Nanobody substitutions against a GNAT family acetyltransferase from Eubacteriales

Target sequence: MIEEVIEVAKIQKCKRVWLITTNANVRAIRFYQKRGFNMKALYINAVNESRKIKPEIPILGYDNIPILHEIEFEKMI

Starting nanobody, numbered sequentially along the chain: QVQLQESGGGLVQAGGSLRLSCAASERISNLYLMGWFRQGPGKEREFAAAIRWIGGRTYYADSVKGRFTISRDNDKNTVYLQMNSLKPDDTAVYYCAARGAVFFVIIAVEGDYDYWGQGTQVTVSS

Predicted starting complex, target first:
Amino acid sequence: MIEEVIEVAKIQKCKRVWLITTNANVRAIRFYQKRGFNMKALYINAVNESRKIKPEIPILGYDNIPILHEIEFEKMI
Amino acid sequence: QVQLQESGGGLVQAGGSLRLSCAASERISNLYLMGWFRQGPGKEREFAAAIRWIGGRTYYADSVKGRFTISRDNDKNTVYLQMNSLKPDDTAVYYCAARGAVFFVIIAVEGDYDYWGQGTQVTVSS
């Protein structure tokens, strides 16, 4: 999946890719760092702002970790 | 369904400026990210700029950084692209795009955007 996205970005001659996930998605955080993504920014409590748009967003994520923050990753390609 | 309508395209001389607008339908509150892509003659459509609905964080392709500014007007459900120091290579059809609210988004890749405008032509003469 992410490899397919990177291939599309290369075909489109993009020089970098940004992605955003949450603090609670610990497997994604590990996964993307292993694939050359670097943490670029942390947005404290940004998920609470997103809940104003989509109130269905769960309170708890994997392993009952509260879903609170957004983490931005960047990869140069 | 979100509908996007671009405006503000046209003909401009190199070194000039244009401001593009993209108005979204009343359902913009379901949007997480809005942005601009462009397609020059004989080229693939490429990312130009994006802005997050909440918090206003901006992202730019390296080719436009420092010359283009993306912004939004919360009251009008509208995103703007201010294009300065235009070059002939900026000639393209500019498309407005939007992404619904999600936890995961890839900002510079067109396949990650759910809604698209019809495009507005920008032509930069030398």

All structures and effects described here are computed, and none has been confirmed by experiment.

With proline in place of Tyr59 in CDR2, the binder is predicted to bind the target less avidly. The tyrosine lies against target Trp18 and Glu72 and hydrogen-bonds to the glutamate. Proline has neither the reach nor the hydroxyl for this, and it may distort the backbone. The mutant yields no reliable model of the complex, so the starting design remains the baseline.

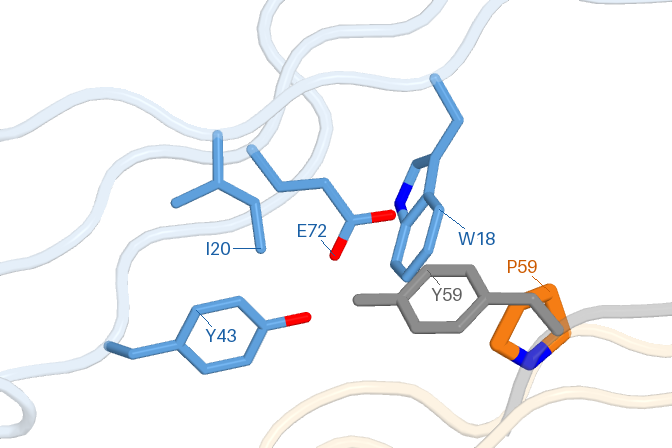
Proline in place of Tyr59 near target Trp18, Ile20, Tyr43 and Glu72, with the old side chain gray, the new one orange and target residues blue. Only one of the repeated predictions is pictured each time, with dashes for its possible hydrogen bonds; the text goes by what most predictions agree on, which may be fewer bonds.

Lysine in place of Ile54, also in CDR2, is predicted to give a poorer interface than the baseline. Isoleucine rests on Glu49 and Ile53 in a target helix. The glutamate might seem a good partner for lysine, but this mutant cannot be placed on the target with confidence. Losing the branched, nonpolar contact is a possible cause.

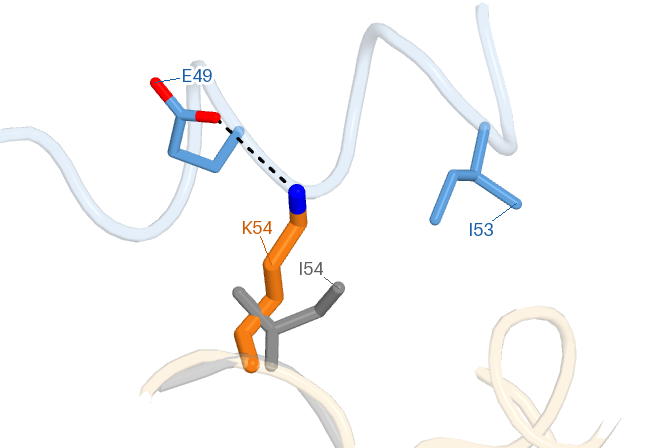
Lysine in place of Ile54, with target Glu49 and Ile53.

The mutant with asparagine in place of Ala108 in CDR3 is expected to bind far better. Alanine only touches target Trp18, whereas asparagine keeps that contact and hydrogen-bonds to the backbone of target Arg16 and Trp18. Binder Val105 and Ile107 already pair with this target strand, and the small amide seems to extend the pairing. This apparently outweighs the loss of packing by binder Arg52 on target Ile20 and binder Trp53 on target Ile53. The mutant becomes the baseline.

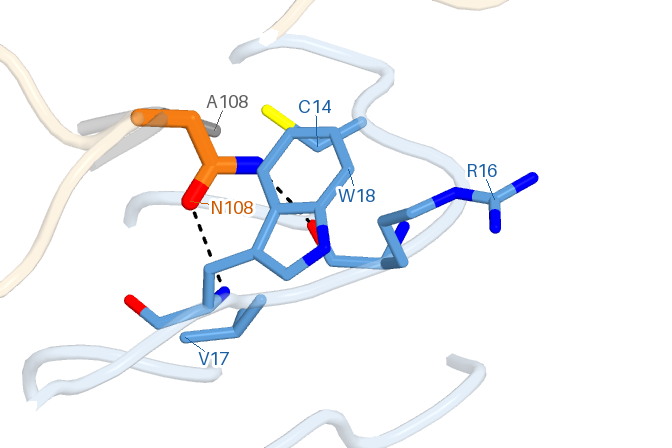
Asparagine in place of Ala108, with target Cys14, Arg16, Val17 and Trp18.

Leucine in place of the binder's Tyr32, in CDR1, has a predicted effect close to neutral. Tyrosine hydrogen-bonds to target Glu70 and lies against it, while leucine leans on target Lys54 instead. Binder Arg52 and Trp53 regain the packing they had lost, which may offset the missing hydrogen bond. The baseline stays as it is.

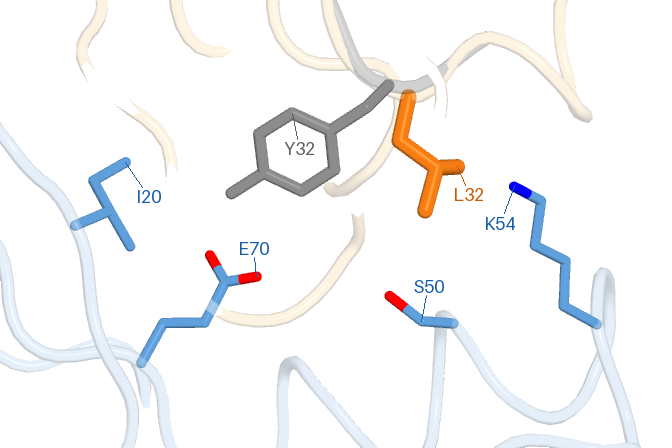
Leucine in place of binder Tyr32, with target Ile20, Ser50, Lys54 and Glu70.

With glutamine in place of the same Tyr32, the binder is expected to bind much as before. Glutamine makes no lasting contact with the target, though binder Arg52 and Trp53 again recover their packing and binder Ala101 meets target Lys54. The tyrosine is kept, but these two mutants suggest that its bond to target Glu70 is dispensable.

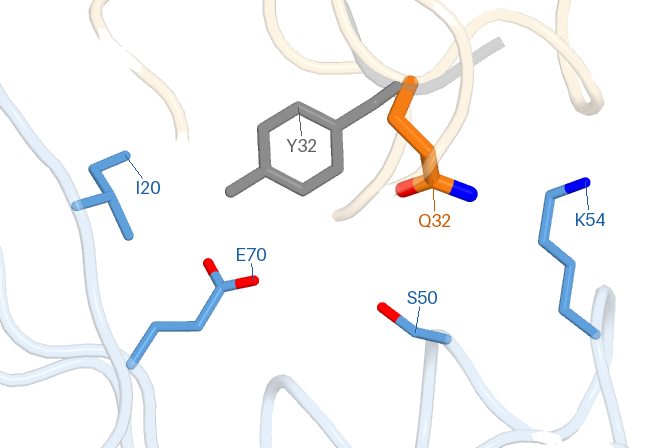
Glutamine in place of binder Tyr32, with target Ile20, Ser50, Lys54 and Glu70.

For valine in place of Phe103 in CDR3, the modelled interface is worse than the baseline's. The phenyl ring spans target Thr22, Ile57, Pro58 and Ile67, and valine reaches only Thr22. Although still hydrophobic, it appears too short to fill this largely nonpolar site, and binder Ala101 settling against target Lys54 does not compensate.

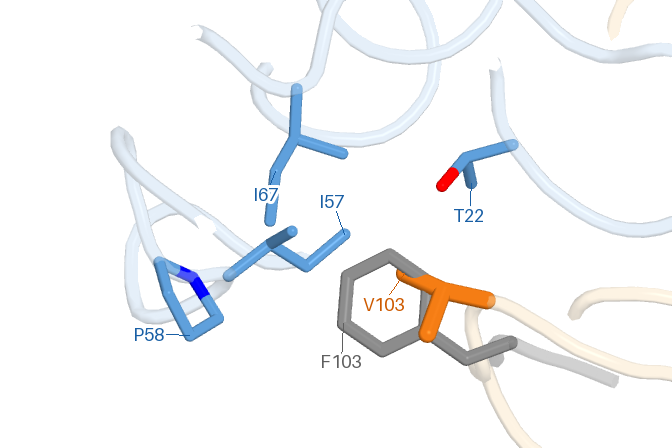
Valine in place of Phe103, with target Thr22, Ile57, Pro58 and Ile67.

The mutant with tyrosine in place of Val102 in CDR3 is predicted to bind better. Valine only grazes target Lys54. Tyrosine lies against target Ser50, Lys54 and Ile57 and hydrogen-bonds to Ser50, while its neighbour Phe103 gives up target Ile57. A large ring with a polar tip seems well suited to this mixed surface, and the substitution joins Asn108 in the baseline.

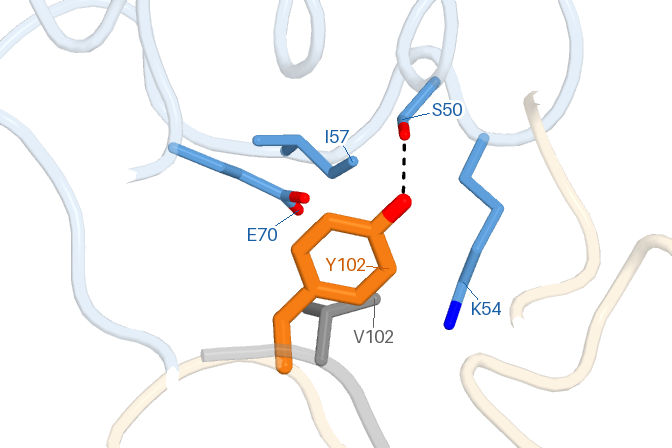
Tyrosine in place of Val102, with target Ser50, Lys54, Ile57 and Glu70.

Proline in place of Ala101 in CDR3 is expected to reduce engagement with the target. Alanine has no stable contact in this baseline, and proline adds one with target Lys54. However, the backbone of binder Gly100 loses its hydrogen bond to that lysine, and binder Tyr102 comes away from target Ser50. The rigid ring probably holds the loop in a shape that suits its neighbours less well.

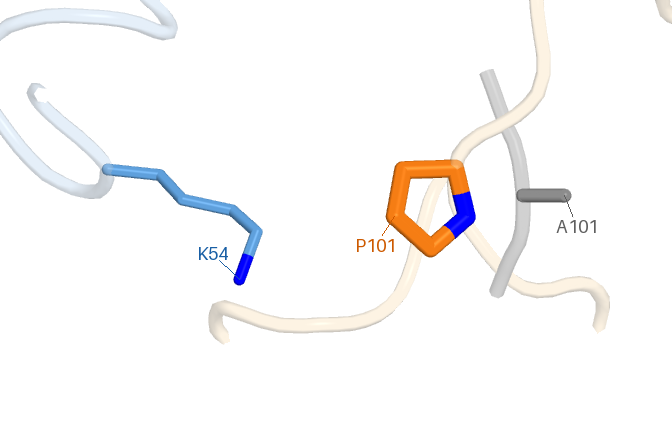
Proline in place of Ala101, with target Lys54.

With glycine in place of Tyr102 and aspartate in place of Val109, both in CDR3, the binder is predicted to bind less avidly. Glycine keeps none of the tyrosine's contacts with target Ser50, Lys54 and Ile57. Val109 sits on target Val5, Val8 and Ala9, a nonpolar patch where a charge is likely unwelcome, and aspartate only brushes Val5. Several other contacts shift as well, and the cost cannot be divided between the two substitutions.

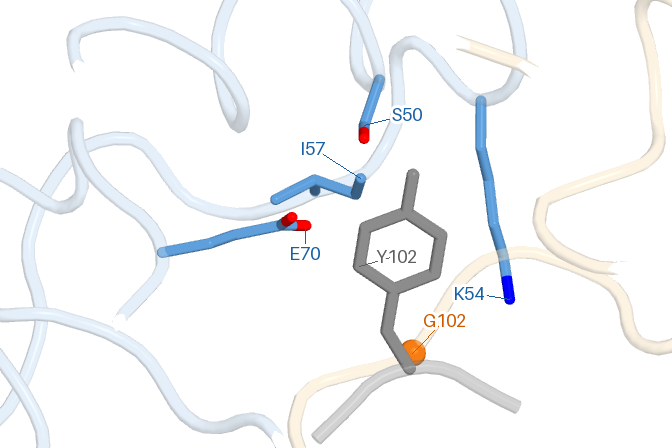
Glycine in place of Tyr102, with target Ser50, Lys54, Ile57 and Glu70.

Serine in place of Asp112 in CDR3 gives a predicted interface about equal to the baseline's. Neither side chain holds a contact with the target. Binder Phe103 regains target Ile57, while binder Tyr102 loses its hydrogen bond to target Ser50, and binder Phe104 and Glu110 leave target Asn25 and Gln12, respectively. The baseline keeps its aspartate.

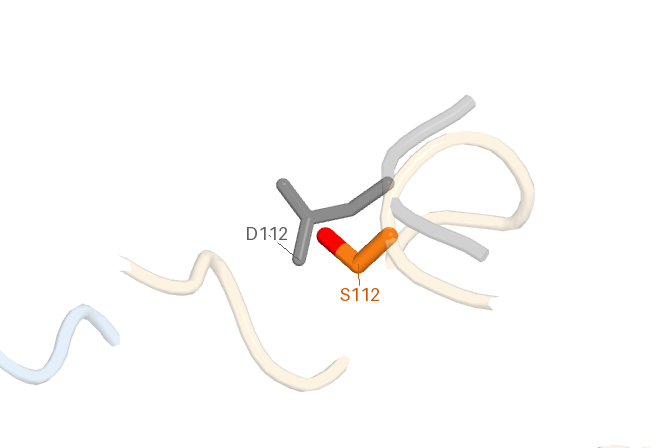
Serine in place of Asp112, with no target residue close enough to draw.

The mutant with threonine in place of Arg52 in CDR2 and leucine in place of Phe103 in CDR3 is expected to bind better. Arginine forms a salt bridge with target Glu70 and a hydrogen bond with target Ser50, and threonine replaces neither. Phenylalanine here touches target Thr22 and Ile67, whereas leucine reaches Thr22, Val47 and Ile57. Being longer than valine and more flexible than phenylalanine, leucine may fit this site well, but neither substitution can be credited alone. Binder Tyr102 loses its hydrogen bond to target Ser50, and the backbone of binder Arg45, in the framework, gains one to target Gln12. Both substitutions enter the baseline.

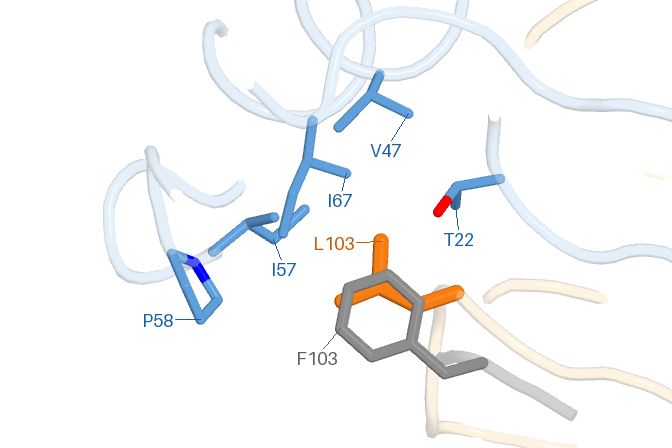
Leucine in place of Phe103, with target Thr22, Val47, Ile57, Pro58 and Ile67.

Phenylalanine in place of Leu103, together with leucine in place of Asn108, is predicted to weaken binding greatly. The restored ring gives up target Val47 but covers Thr22, Ile57, Pro58 and Ile67, and its backbone hydrogen-bonds to target Thr21. Leu108 touches target Val17, but its side chain cannot make the asparagine's hydrogen bonds to the backbone of Arg16 and Trp18. Given the earlier gain from asparagine, that loss is the likelier cause, though this mutant does not separate the two.

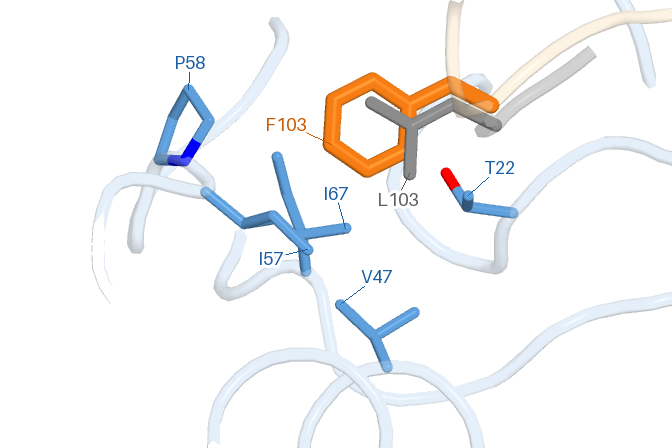
Phenylalanine in place of Leu103, with target Thr22, Val47, Ile57, Pro58 and Ile67.

With proline in place of Ala101 in the current baseline, the binder is expected to bind less avidly. As before, proline meets target Lys54 where alanine has no lasting contact. Binder Tyr102 loses its packing on target Ser50 and Lys54, and binder Arg45 loses its backbone bond to target Gln12. In both settings, proline seems to gain its contact at the tyrosine's expense.

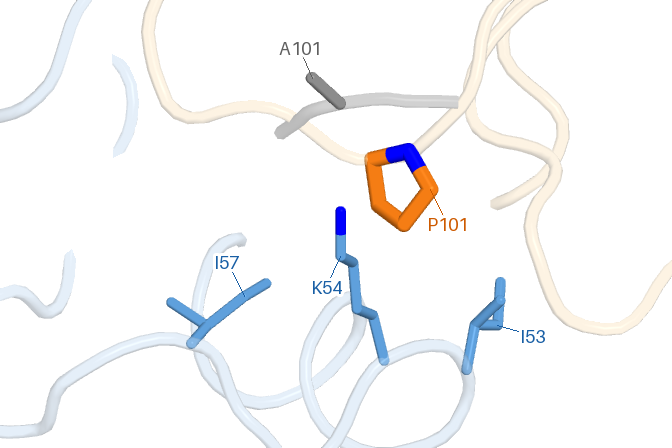
Proline in place of Ala101, with target Ile53, Lys54 and Ile57.

Serine in place of Asp112, now alongside Thr52 and Leu103, gives a better predicted interface than the baseline. Position 112 still makes no steady contact, and the only gain is binder Ile106 resting on target Leu19. The effect is presumably indirect, and the contacts do not clearly explain why it differs from the earlier result. Serine is carried forward.

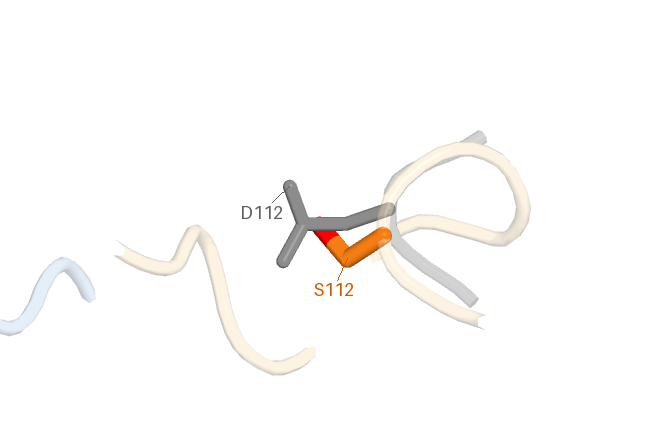
Serine in place of Asp112, with no target residue within drawing range.

The mutant with glutamine in place of Tyr59 in CDR2 and tryptophan in place of Phe104 in CDR3 is predicted to bind far worse. Glutamine keeps target Trp18 but loses both the packing and the hydrogen bond with target Glu72. Phenylalanine sits against target Leu19 and Tyr32, whereas the bulkier tryptophan leaves Leu19 and lies against target Thr21, Ala28 and Tyr32. Binder Ile106 and Val109 gain contacts, and binder Tyr32, Asp62 and Tyr102 lose some. Either substitution could account for the drop.

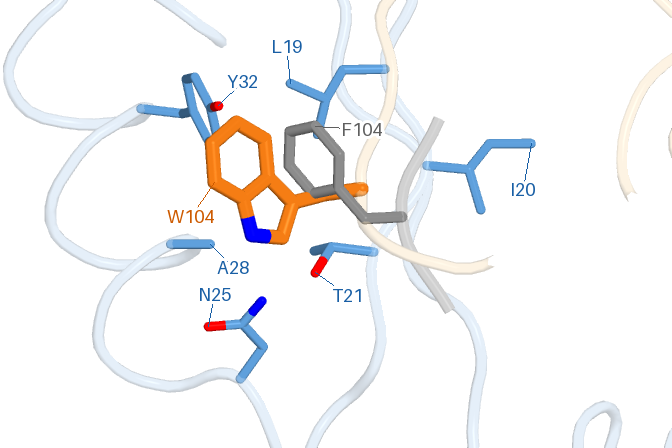
Tryptophan in place of Phe104, with target Leu19, Ile20, Thr21, Asn25, Ala28 and Tyr32.

Proline in place of Ile106 in CDR3 is expected to reduce engagement sharply. Isoleucine touches target Val5 and Leu19, and proline keeps Val5 but trades Leu19 for Val17. Binder Tyr32 also leaves target Glu70, and binder Leu103 leaves target Thr22. Position 106 lies between the two residues that pair with the target's strand, so proline, which fits strands poorly, probably strains this segment.

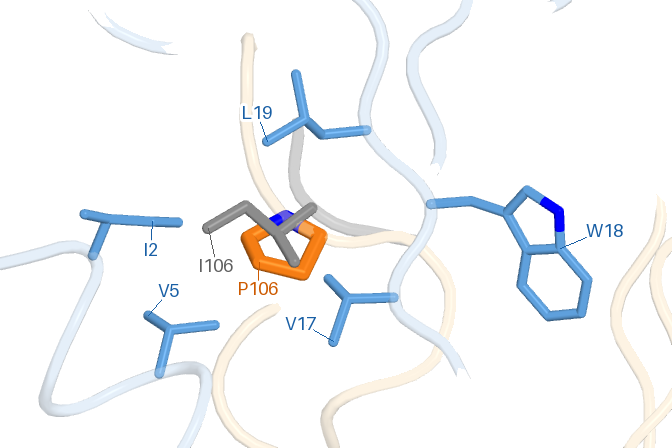
Proline in place of Ile106, with target Ile2, Val5, Val17, Trp18 and Leu19.

With tyrosine in place of Phe104, the binder is predicted to bind far less avidly. Both rings lie against target Leu19 and Tyr32, and tyrosine even adds a hydrogen bond to the latter, so the contacts do not explain the result. One possibility is that the site is too snug and nonpolar for an extra hydroxyl, which would also fit the tryptophan mutant. Phenylalanine stays.

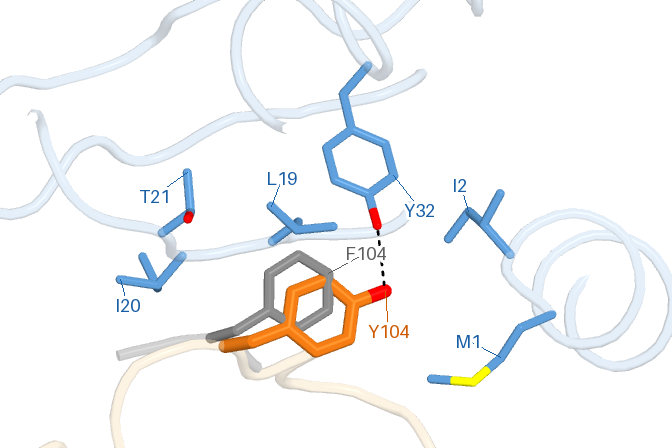
Tyrosine in place of Phe104, with target Met1, Ile2, Leu19, Ile20, Thr21 and Tyr32.

The best design overall carries threonine in place of Arg52, tyrosine in place of Val102, leucine in place of Phe103, asparagine in place of Ala108 and serine in place of Asp112. Its interface is modelled with confidence, and it is predicted to bind far better than the starting nanobody.

Final sequence: QVQLQESGGGLVQAGGSLRLSCAASERISNLYLMGWFRQGPGKEREFAAAITWIGGRTYYADSVKGRFTISRDNDKNTVYLQMNSLKPDDTAVYYCAARGAYLFVIINVEGSYDYWGQGTQVTVSS

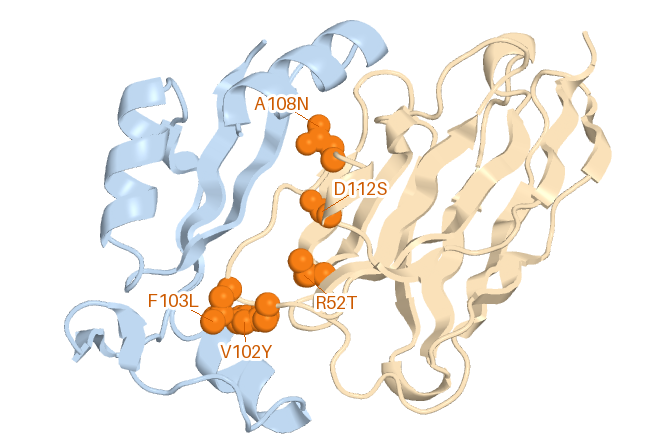
The whole final complex, with the target pale blue, the binder pale orange and the side chains that differ from the start as orange spheres.

The predictions favor a CDR3 that runs along the target strand from Arg16 to Ile20. Binder Val105 and Ile107 supply the backbone pairing, and a small amide at 108 adds hydrogen bonds to the target backbone. Around this core they favor nonpolar side chains: phenylalanine at 104 against target Leu19 and Tyr32, isoleucine at 106 against Val5 and Leu19, and probably valine at 109 against Val5. Position 103 needs a hydrophobic side chain longer than valine to reach target Val47, Ile57 and Ile67. Position 102 suits a large ring over target Ser50 and Ile57, even without a lasting hydrogen bond.

In CDR2, the predictions favor keeping Ile54 against the target helix and Tyr59 against target Trp18 and Glu72. Binder Tyr32 tolerates change, the salt bridge from binder Arg52 appears dispensable, and serine at 112 helps in only one of two settings. The substitutions to avoid, by these predictions, are proline at 59, 101 or 106, lysine at 54, valine at 103 and tyrosine at 104. Tryptophan at 104, glutamine at 59, glycine at 102, leucine at 108 and aspartate at 109 are also suspect, although each appears only as part of a pair.